# Side chain by side chain: a minibinder for 4-carboxymuconolactone decarboxylase

The target, from bacterial 4-carboxymuconolactone decarboxylase: MGEKFIEGLEVRKAVLGVEHVERSLNNANDFNMAMQELVTEYCWGEVWTRPGLERRERSLLNLAMITALNRPHELKLHVRGALNNGLSKEEIKEVFLQCAIYCGVPAAIDSFRTAQQVFDEMEENK

The starting design, a 63-residue minibinder: RVYEVPSRAERFLYERAGGRPRRFIRNYQRMTRLMREAAEEAGSDRVLEDPAVVRRIAEEAAA

In silico complex, binder last:
């Protein structure tokens, strides 16, 4: 039964936003289809639905891990998602300050820069 | 343009796919294409506010 896939789709939309998820599904093709299946079911349906951490806590972890991996496209997505799901700019700031210590100052500075871009873009669209 | 598939239509597409993720994603892509085409033919996105229209499109997408 594919219950994890549809549950994962709902969680993915709630965290990352409906528009993003719909673009991802519509852009799926024969090359990347297996990745869409894996991400939606295994990441969002299996891991994100576990009761041990709340969605906002998982978002904070992702901001830190993405900073460490230096993936700015994913960082913009997760900063937007974090704000839409009720995390504050102050909480996001604290994550990147922690990253400066444990991931390195250059990675953290890039994350501050990327987050500022997201804040500015969201303010311009108001 | 990306059109949002309503949750009830999305559930219908998944059930018609037999709970198979790959088939669901293909039905989903057909659904959004048909929604775009219907809005273009009508000259307005408001055609998609009619539940009967959305239901008919979902049935076609899953066929």
């Amino acid at each position: 039964m594919g219950e994890k896939f549809i549950e994962g789709l709902e969680v993915r939309k709630a965290v990352l936003g409906v528009e993003h998820v719909e673009r991802s599904l519509n852009n799926a093709n024969d090359f990347n289809m297996a990745m869409q299946e894996l991400v939606t079911e295994y990441c969002w349906g299996e891991v994100w639905t576990r009761p041990g951490l709340e969605r906002r806590e998982r978002s904070l972890l992702n901001l830190a891990m993405i900073t460490a991996l230096n993936r700015p496209h994913e960082l913009k997505l997760h900063v937007r998602g974090a704000l839409n799901n009720g995390l504050s700019k102050e909480e996001i700031k604290e994550v990147f300050l922690q990253c400066a210590i444990y991931c390195g100052v250059p990675a953290a500075i890039d994350s501050f820069r990327t987050a500022q871009q997201v804040f500015d873009e969201m303010e311009e669209n108001k | 343009r990306v059109y949002e598939v309503p949750s009830r239509a999305e559930r219908f597409l998944y059930e018609r796919a037999g709970g198979r993720p790959r088939r669901f994603i293909r039905n989903y892509q057909r659904m959004t294409r048909l929604m775009r085409e219907a809005a273009e033919e009508a000259g307005s996105d408001r055609v998609l506010e009619d539940p009967a229209v959305v239901r008919r499109i979902a049935e076609e997408a899953a066929a």

The site on the target is mostly helical. Its nonpolar residues include F5, I6, L9, L25 and M33, and around them lie K13, N26 and many acids, among them E3, E10, E19, E22, D30 and E37. The binder meets this surface with an N-terminal loop and its first two helices.

Every structure and effect on binding here comes from computation, not experiment. Each step makes one or two replacements in the baseline, the best binder up to that point.

## Step 1: F24→N

Problem: If the binder carried F24→N, would its predicted binding get stronger?

Solution: No, it would weaken, and the baseline stays. In the binder's second helix, F24 rests against target F5 and L9. With asparagine there, the model finds no reliable pose. A small polar amide is probably a poor substitute for a ring covering two greasy side chains.

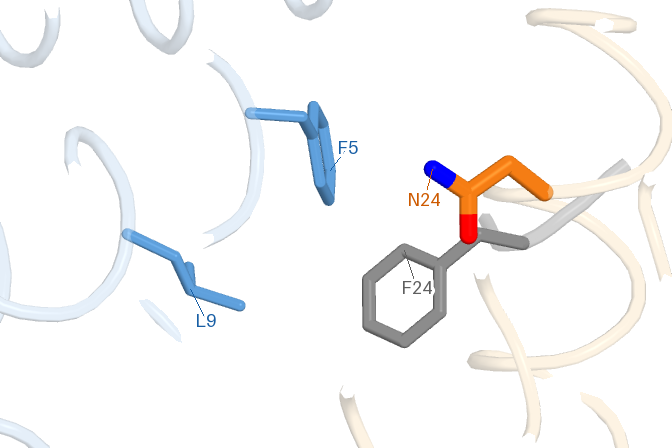
F24→N beside target F5 and L9, with the old side chain gray, the new one orange and the target's residues blue. These views use one predicted model apiece and draw its polar contacts as dashes; some don't hold up in repeat predictions, and the text doesn't count them.

## Step 2: E10→D

Problem: What is the computed verdict on E10→D in the binder's first helix: tighter, looser or the same?

Solution: Tighter, so D10 joins the baseline. Like the glutamate before it, the aspartate touches target L9 and forms a salt bridge with target K13. The gains appear elsewhere: binder R11 now pairs with target E3 and E10, and binder Y28 hydrogen-bonds to target K13. The shorter acid may let the helix settle into a position that suits its neighbors.

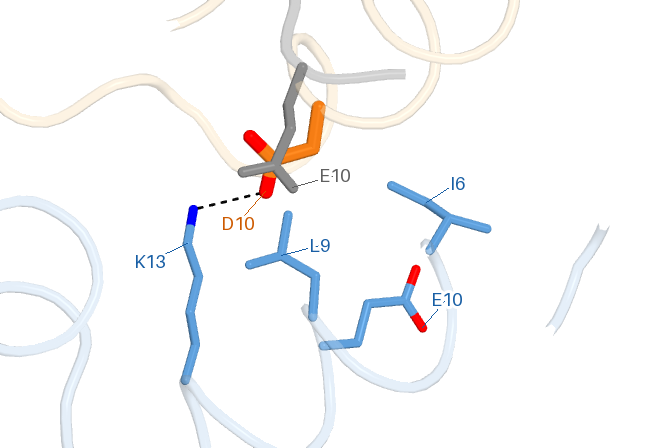
The binder's E10→D with target I6, L9, E10 and K13.

## Step 3: R11→E and Y14→Q

Problem: Does the variant with R11→E and Y14→Q retain less predicted affinity than the baseline?

Solution: Yes, far less, and the pair is dropped. In the binder's first helix, R11 bridges to target E3 and E10 and leans on I6. Binder Y14 covers target F5 and I6 and hydrogen-bonds to the backbone of G2. The variant has no dependable pose. Putting an acid among acids and removing an aromatic ring could both hurt, but this step cannot separate them.

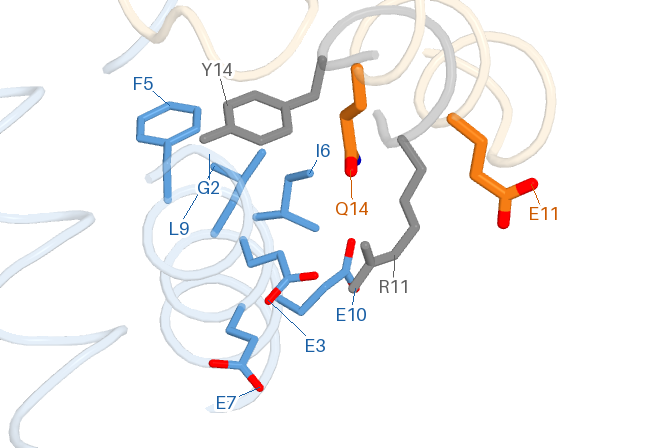
R11→E and Y14→Q near target G2, E3, F5, I6 and E10.

## Step 4: Y14→R and R26→I

Problem: Is the variant with Y14→R and R26→I expected to outperform the baseline at binding?

Solution: No, it underperforms badly and is set aside. Arginine puts a charge where binder Y14 lies on target F5 and I6. In the second helix, binder R26 touches target M33 and pairs with D30, a salt bridge that isoleucine cannot make. The model cannot place this variant with confidence, and either replacement might be responsible.

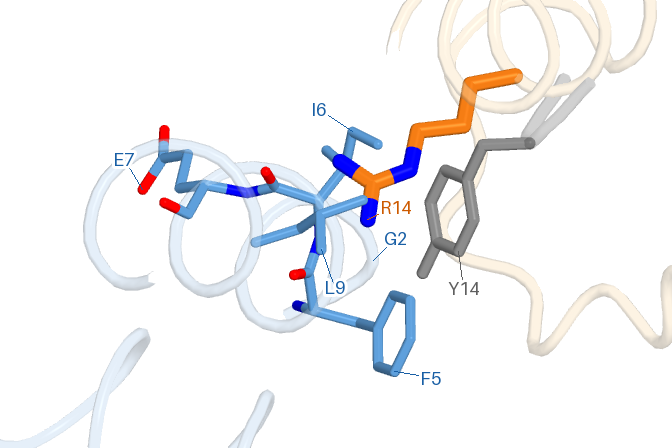
Y14→R, with the variant laid onto the earlier design's pose, near target G2, F5, I6, E7 and L9.

## Step 5: F24→K

Problem: Would F24→K strengthen the binder's modelled hold on the target?

Solution: No, it would weaken it greatly, so F24 stays. The ring's contact with target F5 and L9 gives way to an uncertain pose. Lysine has a long hydrocarbon stem, but its charged tip likely suits this nonpolar spot poorly, even on a target rich in acids.

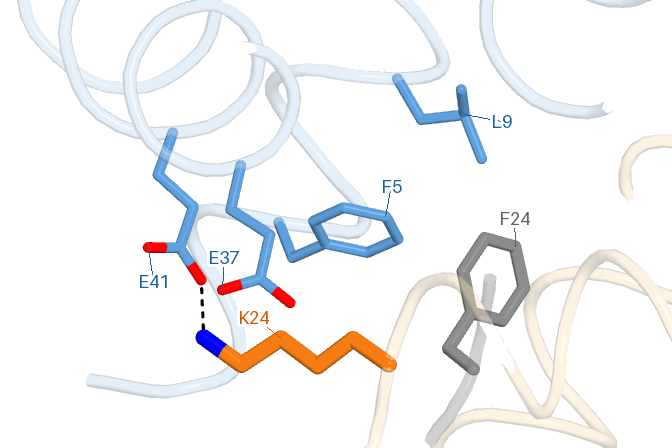
F24→K with target F5, L9, E37 and E41.

## Step 6: R11→N

Problem: Tighter, looser or the same: what is predicted for R11→N?

Solution: Looser, and the baseline keeps R11. Asparagine loses the salt bridges to target E3 and E10 and only grazes I6. Meanwhile, binder R22 switches its salt bridge from target D30 to E37. With position 11 changed alone, the result suggests that arginine's reach and positive charge both suit these acids.

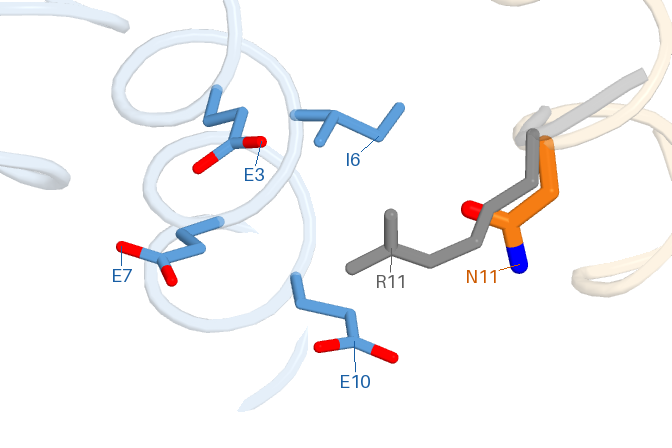
R11→N facing target E3, I6, E7 and E10.

## Step 7: Y28→H

Problem: Does the Y28→H variant have less computed affinity than the baseline?

Solution: No, it has more, and H28 is carried forward. In the binder's second helix, Y28 hydrogen-bonds to target K13 and E22 and presses on E22, L25 and N26. Histidine keeps just the E22 hydrogen bond and the L25 contact, while binder S7 takes up a hydrogen bond to target K13.

There are apparent costs: binder T32 lets go of target N26, and binder E4 and D10 sit near the like charges of target E19 and E22, respectively. The smaller ring may fit more comfortably, but the contacts alone do not explain the gain.

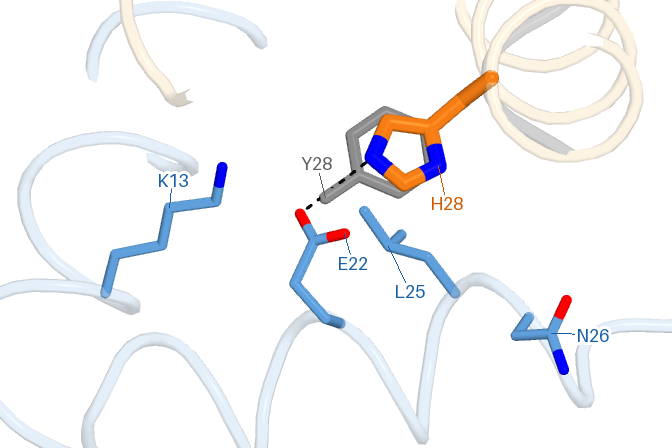
Y28→H among target K13, E22, L25 and N26.

## Step 8: V5→A and I25→A

Problem: Does the variant with V5→A and I25→A beat the baseline in predicted binding?

Solution: No, it falls short and is discarded. In the second helix, binder I25 spans target F5, L25 and M33, whereas alanine reaches only M33. In the loop, the binder's position 5 loses its backbone hydrogen bond to target E22. Alanine has the same backbone, so the loop has probably shifted. New contacts, including binder F24 against target L25, do not make up the difference, and the two replacements' shares are unknown.

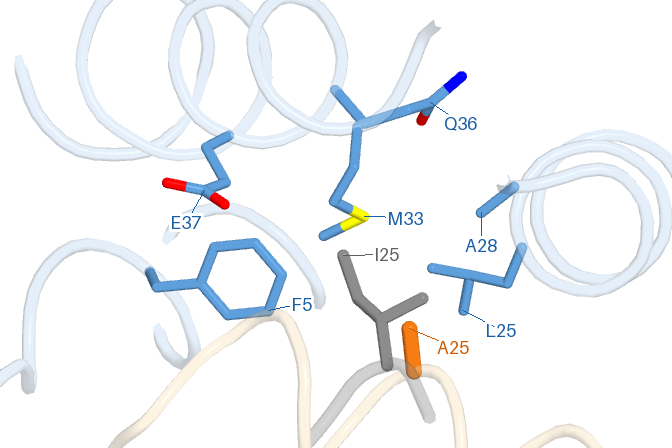
I25→A with target F5, L25, A28, M33, Q36 and E37.

## Step 9: P21→T

Problem: If the binder carried P21→T, would its binding be expected to strengthen?

Solution: No, it would weaken sharply, so P21 remains. This proline, early in the binder's second helix, sits against target F5 and E37. The threonine variant yields no trustworthy pose. Proline may serve both as a compact nonpolar contact and as a restraint on the backbone.

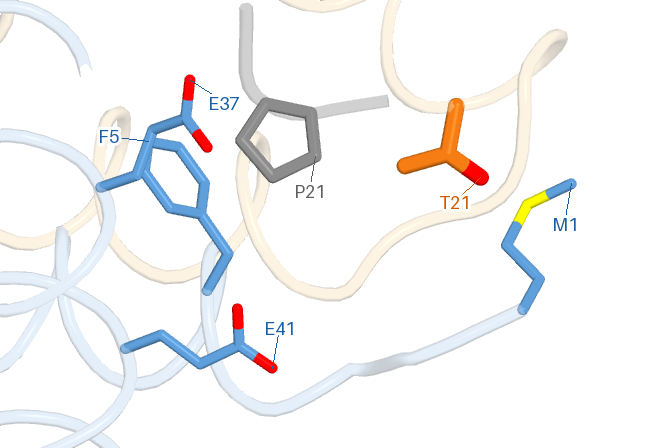
P21→T, with the variant laid onto the earlier design's pose, near target M1, F5, E37 and E41.

## Step 10: E4→K and D10→G

Problem: What is the modelled verdict on E4→K with D10→G: tighter, looser or the same?

Solution: Much looser, and neither is kept. Binder E4, in the loop, touches target E22 and lies near E19, so a positive charge looks reasonable there. But glycine removes binder D10's salt bridge to target K13 and its contact with L9, and may also destabilize the helix. No convincing pose emerges, and any benefit from the lysine could be hidden.

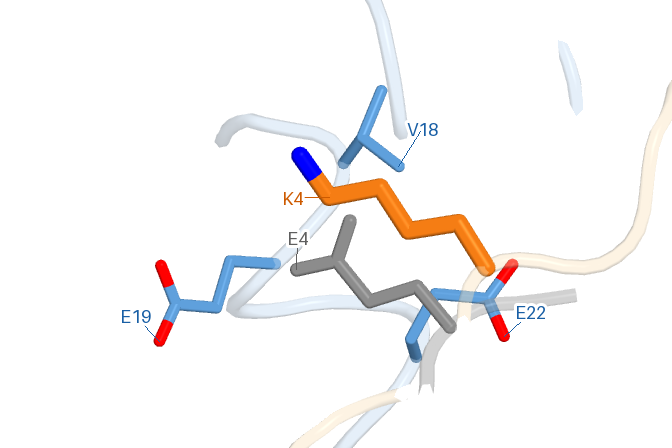
E4→K near target V18, E19 and E22.

## Step 11: V5→Q and Y14→F

Problem: Is the variant with V5→Q and Y14→F predicted to retain less affinity than the baseline?

Solution: Yes, it retains less, and the baseline stands. Binder F14 still covers target F5 and I6 and touches G2, but without a hydroxyl it loses the hydrogen bond to G2's backbone. Binder Q5 gives up the backbone hydrogen bond to target E22, and binder S7 loses its bond to target K13. Either replacement could account for the decline.

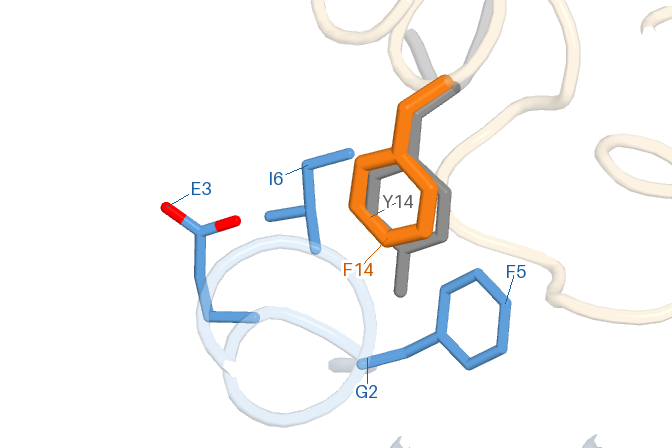
Y14→F beside target G2, E3, F5 and I6.

## Step 12: Q29→E

Problem: Does the Q29→E variant outperform the baseline in computed binding?

Solution: No, it does far worse, so Q29 stays. From the binder's second helix, glutamine hydrogen-bonds to the backbone of target L25, N26 and A28. Glutamate merely brushes N26, and binder V5 also loses its bond to target E22. The two side chains are nearly the same shape, so the likely cause is chemical: an amide can donate hydrogen bonds to backbone carbonyls, while a carboxylate cannot.

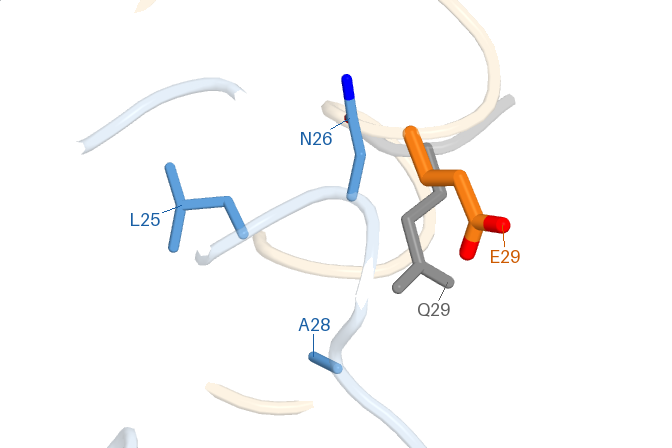
Q29→E next to target L25, N26 and A28.

## Step 13: I25→E

Problem: Would the binder's predicted grip get stronger with I25→E?

Solution: No, it would get much weaker, and I25 is retained. The isoleucine sits among target F5, L25 and M33, and with glutamate the model settles on no credible pose. Burying a charge among these residues probably costs favorable interactions with water and offers little in return.

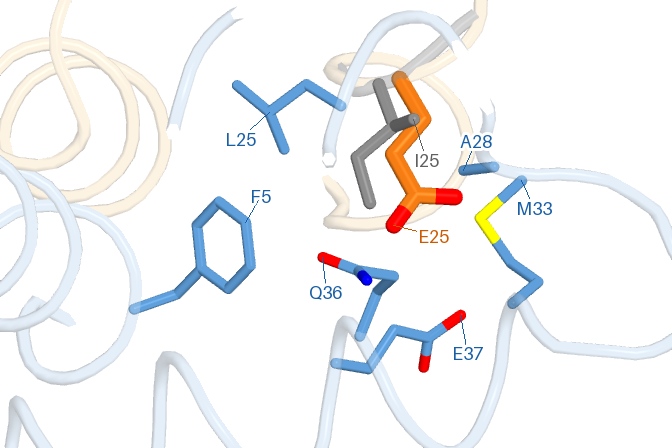
I25→E, with the variant laid onto the earlier design's pose, near target F5, L25, A28, M33, Q36 and E37.

## Step 14: E4→R and Y14→F

Problem: Is binding predicted to be tighter, looser or the same with E4→R and Y14→F?

Solution: Looser, so the baseline is unchanged. Binder R4 removes the like-charge pairing with target E19, but it forms no salt bridge and lies on V18 instead of E22. Binder F14 again keeps its nonpolar contacts and loses the hydrogen bond to target G2. Both F14 variants decline, which hints that the hydroxyl matters, although neither tests it alone.

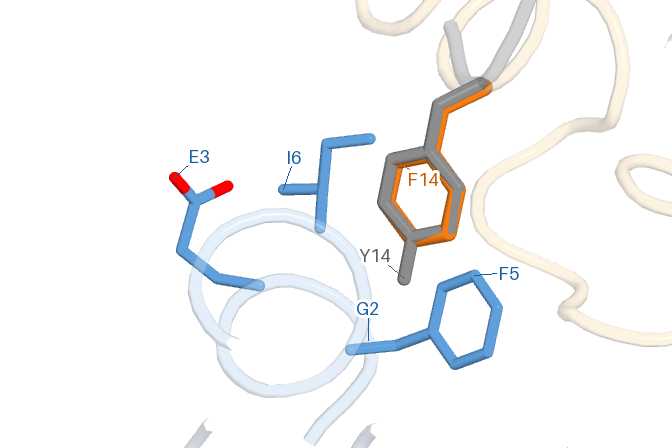
Y14→F with target G2, E3, F5 and I6.

## Step 15: F24→I

Problem: Does the F24→I variant keep less modelled affinity than the baseline?

Solution: Yes, much less, and F24 stays. Isoleucine is nonpolar, yet where the binder's ring meets target F5 and L9, it too leaves the pose unresolved. Since asparagine, lysine and isoleucine all fall short, the position seems to need phenylalanine's size and flat shape as well as its greasiness.

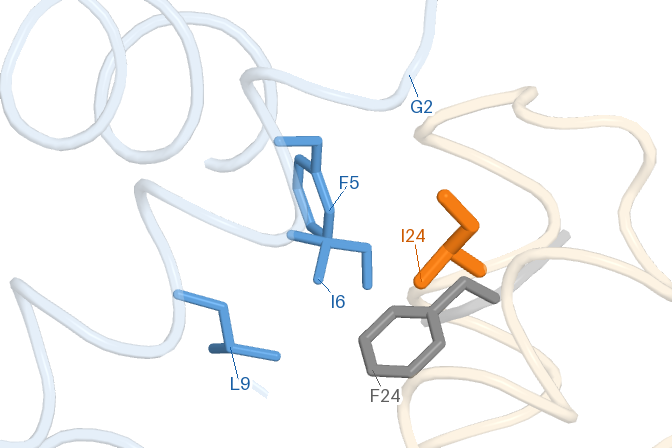
F24→I near target G2, F5, I6 and L9.

## Step 16: V2→L and E4→I

Problem: Is the variant with V2→L and E4→I predicted to outperform the baseline?

Solution: Yes, it outperforms, and both loop replacements are kept. Binder V2 has no lasting contact in the baseline, whereas leucine reaches target E22, R23 and N26. Binder I4 lies against target E19 and E22 without the old charge repulsion, and binder E15 gains a contact with target M1. The loop may be using the hydrocarbon stems of polar side chains as a packing surface. The credit belongs to the pair, since neither is tested alone.

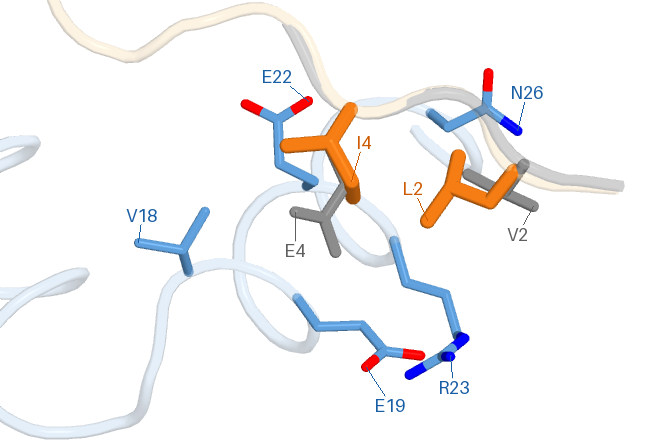
V2→L and E4→I along target V18, E19, E22, R23 and N26.

## The best design

The best design overall carries V2→L, E4→I, E10→D and Y28→H. It is predicted to bind far better than the start, with a confidently modelled interface.

Its sequence: RLYIVPSRADRFLYERAGGRPRRFIRNHQRMTRLMREAAEEAGSDRVLEDPAVVRRIAEEAAA

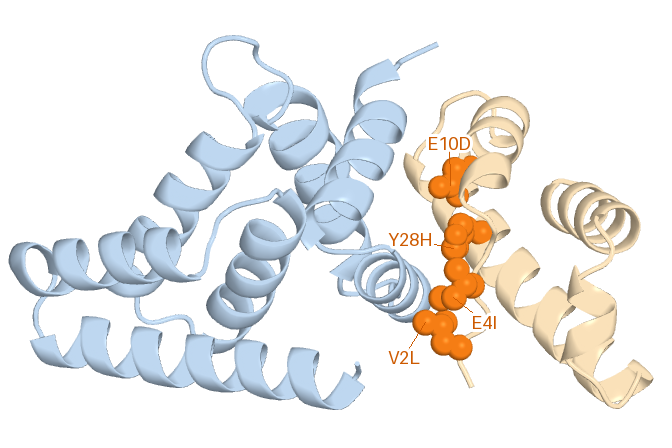
The whole final complex, with the target pale blue, the binder pale orange and the side chains that differ from the start as orange spheres.

## What this target wants

The predictions favor a nonpolar core over target F5, I6, L9, L25 and M33. The binder supplies it with an aromatic ring at F24, a bulky aliphatic side chain at I25, a proline at P21 and, on less direct evidence, a tyrosine at Y14 that also bonds to target G2.

Around that core, they favor closely matched polar partners: binder D10 for target K13, binder R11 for target E3 and E10, binder H28 for target E22, and the amide of binder Q29 for the target backbone near L25 and A28. In the binder's loop, they favor L2 and I4 together, alongside V5 with its backbone bond to target E22.

The changes to avoid, by these predictions, are polar or charged residues at binder positions 24 and 25, loss of the ring at 24 or the proline at 21, loss of the long positive side chain at 11, and an acid at 29.